Interviewer: How does a minibinder grip a site that mixes exposed strand backbone with long, flexible lysines and arginines? The site belongs to a putative prophage protein from Bacillales, possibly one domain of it.

Target: MLTNEDIRNLIASFKQINDPFLQKIWLPDNGEKSSLKLQSNLTTFTVDLNRAGRKAPKCTFQLREDLHRDTKLIRLDLCGPAHENPNGDFEYANQIIACPHIHIADEKYGDSIAYPLNENYAKMYLTSEELEDIAVVFRKFLERIHVVKLDKFEIYVNTTILY

Starting design, 90 residues: MKISRLNGELWGDIEPPDAVVLENGEIIEGDFELMFFFYEETNEVDPYSIDLFDAETGEELKLNDPEELIKKAAEITSEAVKEAKEKAAQ

Computed backbone of the complex, before any changes:
Amino acid sequence: MLTNEDIRNLIASFKQINDPFLQKIWLPDNGEKSSLKLQSNLTTFTVDLNRAGRKAPKCTFQLREDLHRDTKLIRLDLCGPAHENPNGDFEYANQIIACPHIHIADEKYGDSIAYPLNENYAKMYLTSEELEDIAVVFRKFLERIHVVKLDKFEIYVNTTILY
Amino acid sequence: MKISRLNGELWGDIEPPDAVVLENGEIIEGDFELMFFFYEETNEVDPYSIDLFDAETGEELKLNDPEELIKKAAEITSEAVKEAKEKAAQ
């Protein structure tokens, strides 16, 4: 079981793309899935990219540590259903939080709490214009989890516009 | 069923049974979608890559016991990959 201190440290640690020769990624289109492998000085991570949904589109980027793969440390739901937060002693308790929103793991609540973007908890600052560009969103997600050395990393998309 | 590659990774998308048992024990019926990564070298589904959701609403579902579904997904995907390789060899 990860503590809140462990979770904070894992999210905040500086990470690099694990493969030093990987300089590009194709973002998944609707109904596709991919991953990106990262490393810090202590451990390795996986970023999942999921654009599931045969009918209702979903777009999710999430971070897991490879030693605790059942824990979604931080997850951005760019589009998809609104999330109902549990009861509890926190600011967004019992609220329904529409996408886009971000889940941050908690030792008590797991990944069940969603936060609106552009808030102190989320720290995922995106303009309305940026939210329309999935490649910008993904790059901002990588910055949010402290991935460095991205200056030459290319993110390719289809011409499909995120709705 | 769909099986494809992206960025060198093989992934699958299947329709699970019309009824599933949630973590709270509730049985629900619906149109569901299951996505996962598949490892050709071991013929295994990555159990931590499972995304199960209602196809109509996009709502994520958490199952009481996902092991049987994971095993079935691996069997179906392994057979589909084997068939594709056999046809390519003809």
């Amino acid at each position: 079981m990860l503590t809140n201190e462990d979770i904070r440290n894992l999210i905040a640690s500086f990470k690099q793309i694990n493969d030093p020769f990987l300089q590009k990624i194709w973002l998944p289109d609707n109904g596709e899935k991919s991953s990106l492998k990262l490393q810090s000085n202590l451990t390795t991570f996986t970023v999942d990219l999921n654009r599931a949904g045969r009918k209702a589109p979903k777009c999710t980027f999430q971070l897991r540590e490879d030693l605790h793969r059942d824990t979604k440390l931080i997850r951005l739901d760019l589009c998809g259903p609104a999330h109902e937060n549990p009861n509890g002693d926190f600011e967004y308790a019992n609220q329904i939080i529409a996408c886009p929103h971000i889940h941050i793991a908690d030792e008590k609540y797991g990944d069940s709490i969603a936060y609106p973007l552009n808030e102190n908890y989320a720290k995922m600052y995106l303009t309305s214009e940026e939210l329309e560009d999935i490649a910008v969103v993904f790059r901002k997600f990588l910055e949010r989890i402290h991935v460095v050395k991205l200056d030459k990393f290319e993110i390719y998309v289809n011409t499909t516009i995120l709705y | 069923m769909k099986i494809s590659r992206l960025n060198g990774e093989l992934w699958g998308d299947i329709e699970p049974p019309d009824a599933v048992v949630l973590e709270n024990g509730e049985i629900i019926e619906g149109d569901f979608e299951l996505m996962f990564f598949f490892y050709e070298e071991t013929n295994e589904v990555d159990p931590y890559s499972i995304d199960l959701f209602d196809a109509e609403t996009g709502e994520e579902l958490k199952l009481n016991d996902p092991e049987e579904l994971i095993k079935k997904a691996a069997e179906i995907t392994s057979e589909a990959v084997k068939e594709a390789k056999e046809k390519a060899a003809q």

Designer: It has to reconcile charge, hydrogen bonding and shape. Every structure and binding effect discussed here is computed, not measured. Each trial is compared with the parent sequence, the best design up to that point.

Interviewer: What do the binder substitutions F53L and E56D do?

Designer: F53 rests against target A52 and K58, and E56 pairs with target K55. Together the substitutions are predicted to be severely damaging. No reliable binding arrangement emerges; both side chains shrink, so either may fall short of its partners.

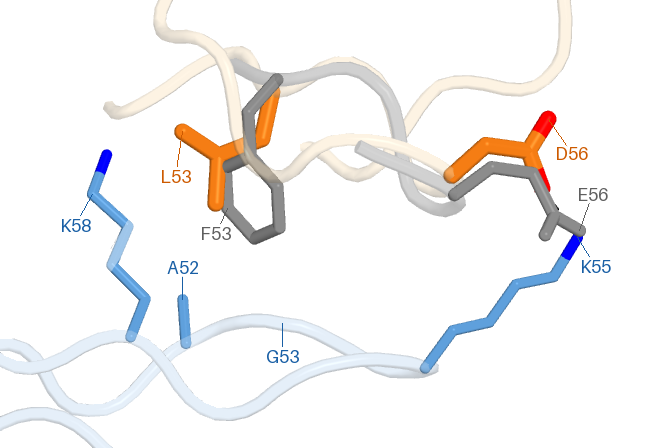
F53L and E56D near target A52, K55 and K58, with old side chains gray, new ones orange and target residues blue. Each close-up shows one of several predicted models, with close polar atoms joined by dashes; the text follows the consensus of the predictions, so the two can differ.

Interviewer: And D31Y with G58Y?

Designer: D31 forms salt bridges with target R54 and K55, while the backbone of G58 hydrogen-bonds to target K58. The variant is a much poorer predicted binder. Its placement is uncertain, and lost charge or added bulk could be responsible.

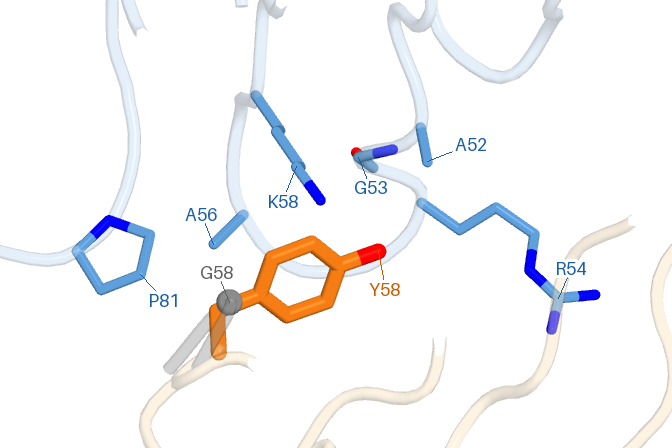
G58Y beside target G53, A56 and K58.

Interviewer: What about D51L and E60M?

Designer: D51 pairs with target K33 and hydrogen-bonds to target N50; E60 pairs with target K72 and R75. The modelled interface deteriorates sharply, leaving no dependable pose. Removing two acids opposite basic residues is a plausible cause.

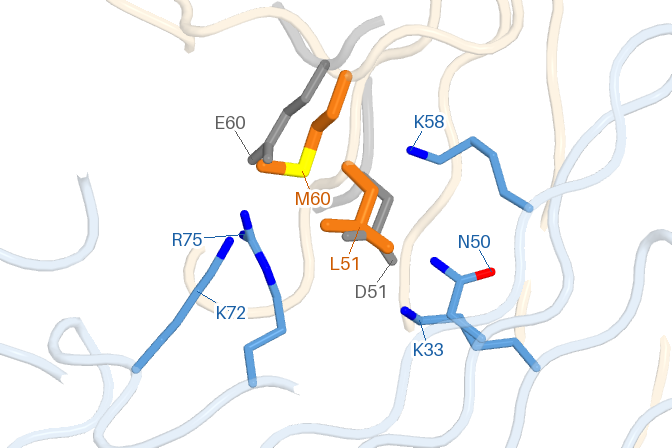
D51L and E60M overlaid on the parent pose, near target K33, N50, K72 and R75.

Interviewer: How does L6M fare?

Designer: L6, in the first strand, nestles against target P28 and S34. The predicted effect is negative. The complex cannot be placed with confidence, but leucine's branched shape may fit better than flexible methionine.

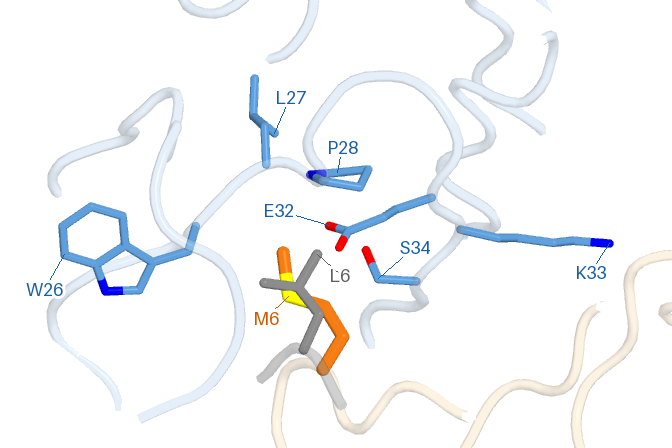
L6M near target W26, P28 and S34.

Interviewer: And D13L with G58K?

Designer: D13 only grazes target G31, and G58 has its backbone bond to target K58. This pair is inferior by the score. The new lysine lies against target G53 and A56, and L13 skims target R54, but binder E15 and D31 lose their salt bridges to that arginine. A more positive binder may suit this basic loop less well.

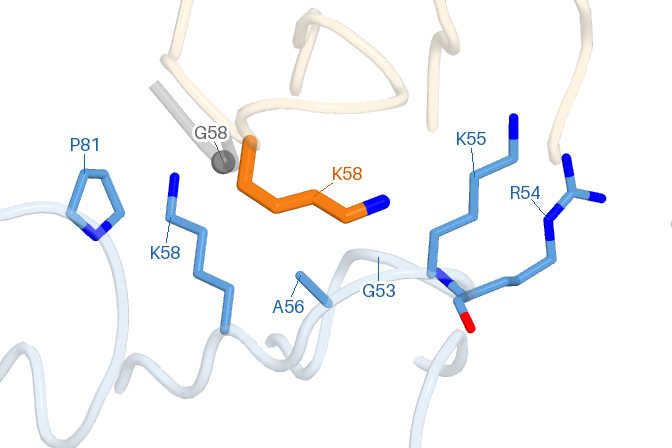
G58K beside target G53, A56 and K58.

Interviewer: What happens with F36Q?

Designer: F36 sits in the fifth strand and just brushes target K33. The substitution is predicted to be highly damaging, with no trustworthy pose. So slight a contact cannot explain that; the ring may support the binder's own fold.

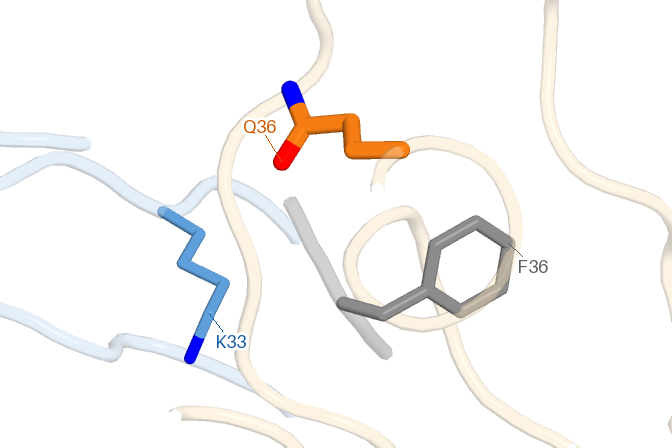
F36Q overlaid on the parent pose, near target K33.

Interviewer: How about L6I with D51G?

Designer: L6 meets target P28 and S34, and D51 holds target K33 and N50. The predicted effect is strongly negative, and the docking is unresolved. Glycine removes a charge and can loosen a strand, though isoleucine's different branching may also matter.

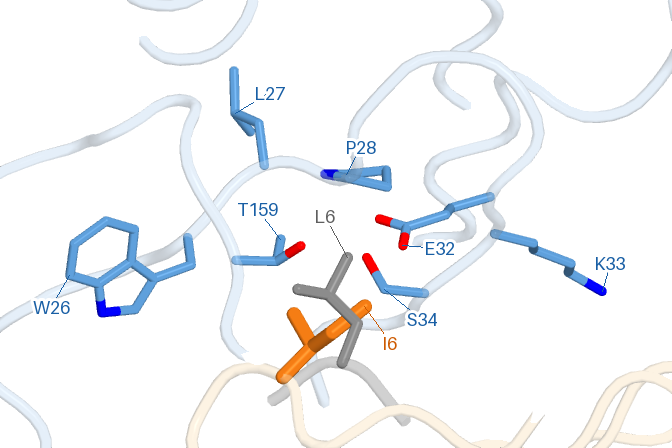
L6I near target W26, P28 and S34.

Interviewer: And Y39V?

Designer: Y39, in the fifth strand, has no consistent contact with the target. The variant is a better predicted binder and becomes the parent sequence. V39 makes no steady contact either, and binder K62 loses its salt bridge to target D111, so contacts do not explain the gain. Valine's preference for strands might.

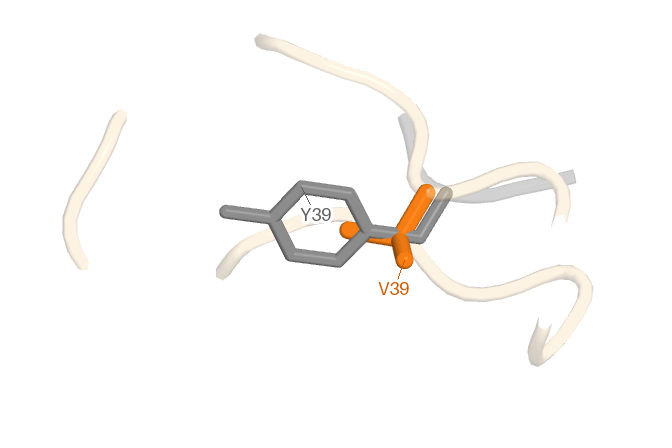
Y39V, with no target residue close enough to be drawn.

Interviewer: What do E9L and Y48D do?

Designer: E9 hydrogen-bonds to target S34 and S35, including the S35 backbone. Y48 lies against target R69 and D70, and its backbone bonds to target R64. The modelled interface deteriorates greatly. L9 touches both serines without hydrogen bonding, while the new aspartate gains a salt bridge to R69 but leaves D70. That bridge apparently cannot offset the losses.

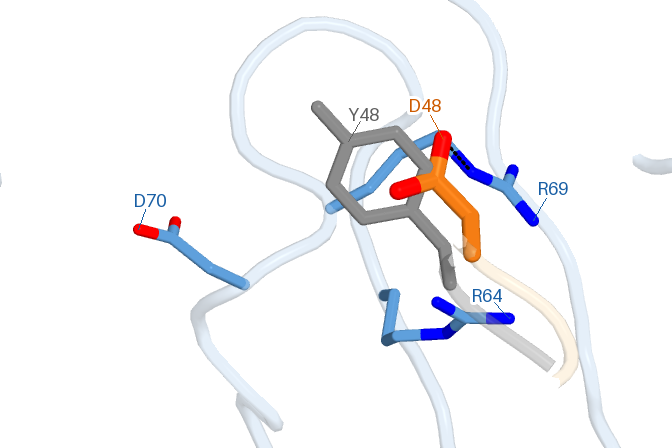
Y48D near target R64, R69 and D70.

Interviewer: What about N7R with E33T?

Designer: N7 rests on target W26 and hydrogen-bonds to its backbone and to target S34. E33 engages target R54 through both charge and a bond to its backbone. The result is far inferior by the score, without a credible pose. Either substitution could disrupt a polar anchor.

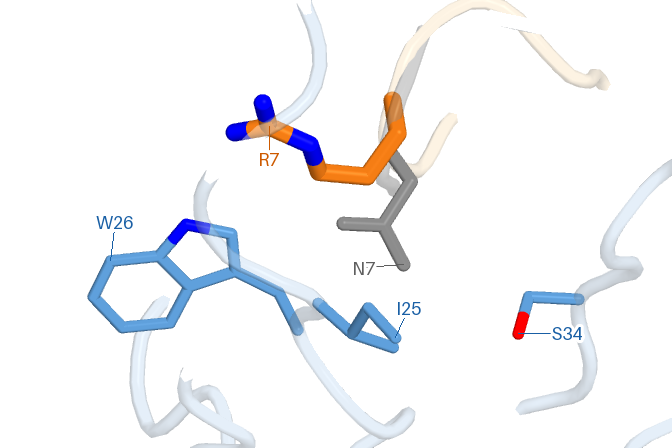
N7R near target I25, W26 and S34.

Interviewer: And E9T with F37Y?

Designer: E9 bonds to target S34 and S35, and F37 covers target K33 through S35. The pair is predicted to be advantageous and joins V39 in the parent sequence. T9 keeps the bonds to S35, while Y37 adds hydrogen bonds to the S34 backbone and target D48. Binder K2 gains a salt bridge to target E32, although binder E15 releases target R54. Both new hydroxyls seem suited to this polar strand, but their contributions cannot be separated.

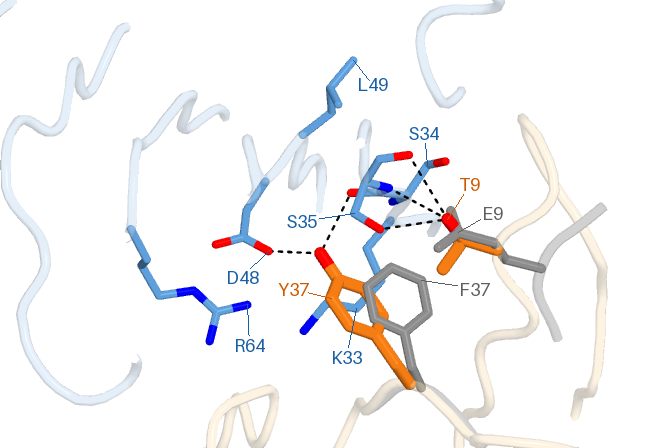
F37Y and E9T near target K33, S34, S35 and D48.

Interviewer: How does E15D fare?

Designer: E15, in a loop, now has no lasting target contact. The variant is a poorer predicted binder. D15 forms a salt bridge with target R54, but binder F53 loses contact with target K58. An exposed ion pair may be worth little here by itself.

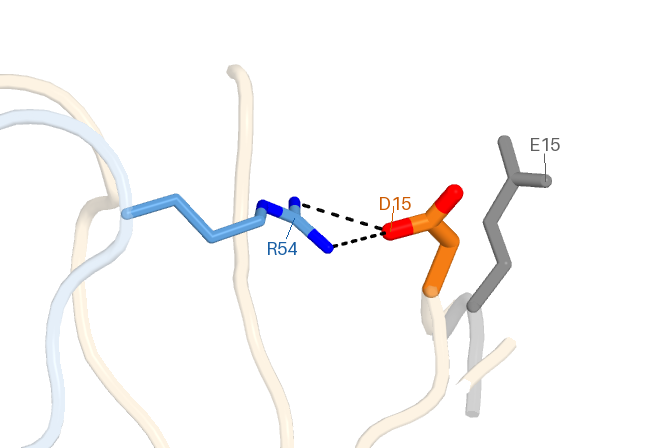
E15D beside target R54.

Interviewer: And E60L?

Designer: E60 pairs with target K72 in this parent sequence. The predicted effect is negative. L60 only skims target K58 and K72, so it probably surrenders a charge interaction without gaining useful packing.

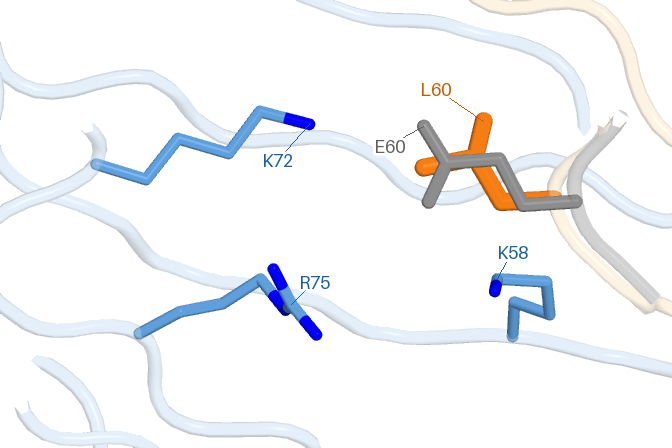
E60L near target K58, K72 and R75.

Interviewer: What does L6M do in this parent sequence?

Designer: L6 now touches target W26, P28 and S34, with a backbone bond to S34. The modelled interface deteriorates. M6 keeps those contacts, but binder T9 no longer nestles against S34, and binder F53 leaves target K58. Methionine may subtly shift the fit.

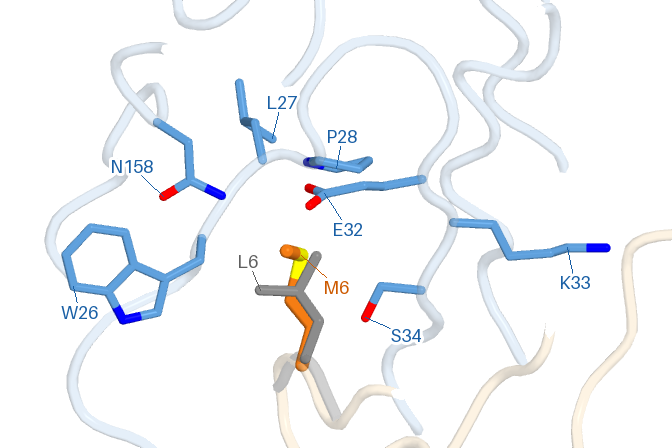
L6M among target W26, P28 and S34.

Interviewer: What about L6R with F36R?

Designer: L6 occupies that same patch, and F36 lightly touches target K33. The variant is a far poorer predicted binder, with no convincing placement. Two hydrophobic strand residues become positive near a basic surface, which could upset folding or docking.

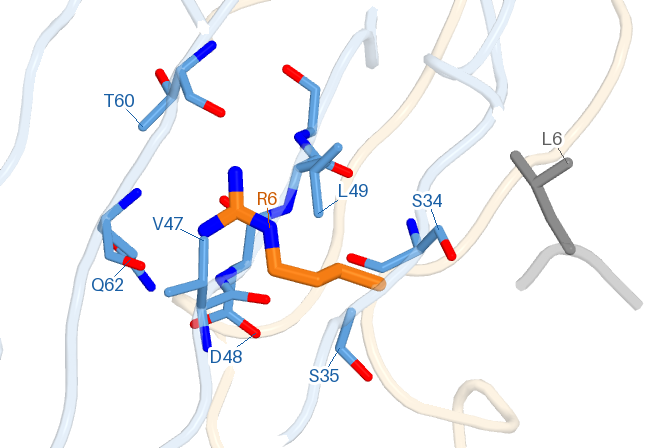
L6R overlaid on the parent pose, near target S34, S35, D48 and N50.

Interviewer: And E33D with M35V?

Designer: E33 bonds to the backbone of target R54, and M35 lies across target E32, K33 and A52. These substitutions are predicted to be very damaging. D33 keeps its bond and adds a salt bridge to R54, but V35 loses E32, and binder G58 loses its bond to target K58. The shorter side chains may fill the interface less well.

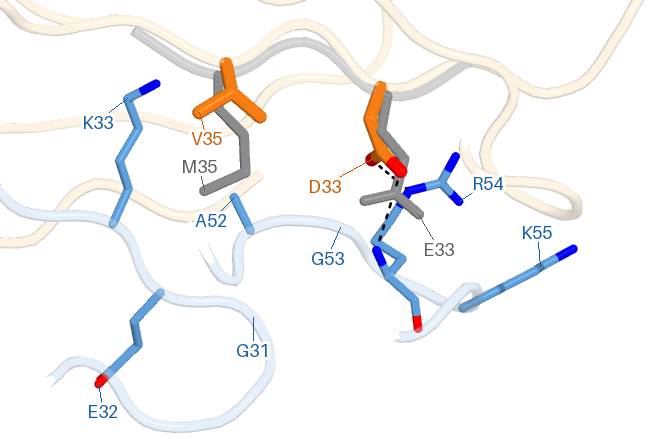
M35V and E33D near target E32, K33, A52 and R54.

Interviewer: What happens with E15D and M35F?

Designer: E15 lacks a steady partner, and M35 touches target E32, K33 and A52. The modelled interface improves, and both substitutions enter the parent sequence. D15 pairs with target R54, while F35 spreads over target G31, A52, G53 and R54. Binder D31 and E56 lose their salt bridges to target K55. Since E15D alone was unfavorable in the same parent, F35 probably makes the difference, its flat ring suiting a surface exposed by glycines and alanine.

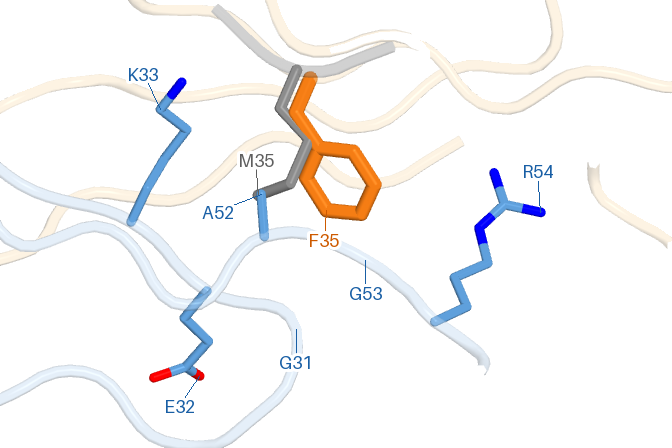
M35F near target G31, A52, G53 and R54.

Interviewer: And E33H with S49K?

Designer: E33 holds target R54 by a salt bridge and a bond to its backbone; the backbone of S49 bonds to target K33. The predicted effect is heavily negative, and no pose is well supported. Losing an acid beside arginine and adding lysine beside lysine could each contribute.

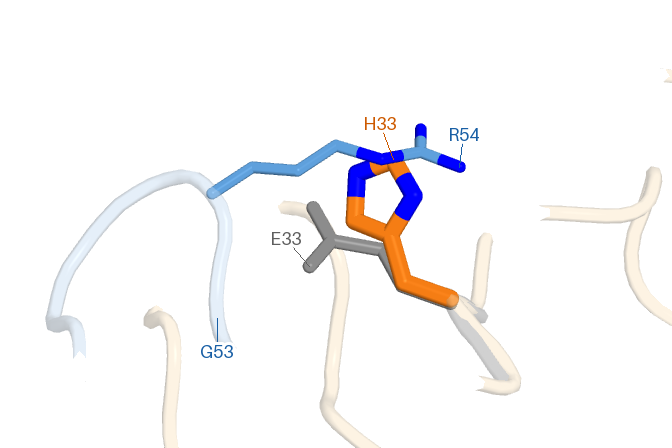
E33H overlaid on the parent pose, near target G53 and R54.

Interviewer: Which design comes out best overall?

Designer: The one carrying E9T, E15D, M35F, F37Y and Y39V. It is a far better predicted binder than the start, with a confidently modelled interface.

Final design: MKISRLNGTLWGDIDPPDAVVLENGEIIEGDFELFFYFVEETNEVDPYSIDLFDAETGEELKLNDPEELIKKAAEITSEAVKEAKEKAAQ

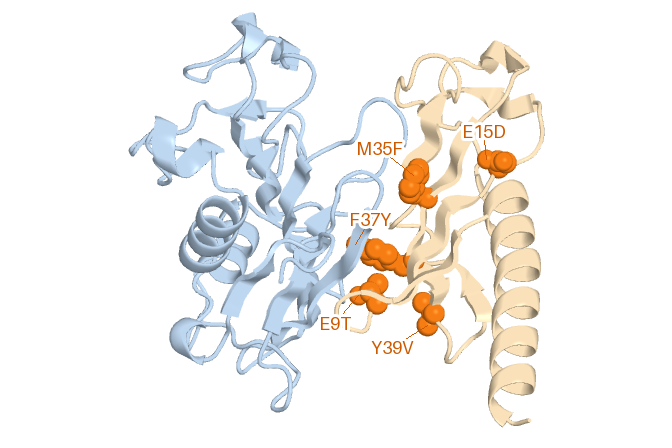
The final complex, with the target pale blue, the binder pale orange and side chains that differ from the start as orange spheres.

Interviewer: What does this target want from a binder?

Designer: The predictions favor hydrogen bonds along the target's strands, aromatic cover beside them, and acids facing its basic residues. Binder L6 supplies a branched hydrophobic group against target P28, and N7 an amide for target W26 and S34. Hydroxyls on binder T9 and Y37 suit target S34, S35 and D48. Binder F35 and F53 lay rings over target A52 and G53, and Y48 meets target R69 and D70. Among the binder's acids, D13, D15 and E33 surround target R54, D51 pairs with target K33 and K58, and E60 also reaches K58. Away from the main contacts, binder F36 and V39 are favored.

The predictions disfavor methionine at binder position 6, glutamine at 36 and leucine at 60. With less certainty, because the substitutions came in pairs, they also disfavor removing other interface acids, shrinking the residues that cover target A52, and adding positive charge near the target's lysines and arginines. An extra salt bridge does not by itself ensure better predicted binding.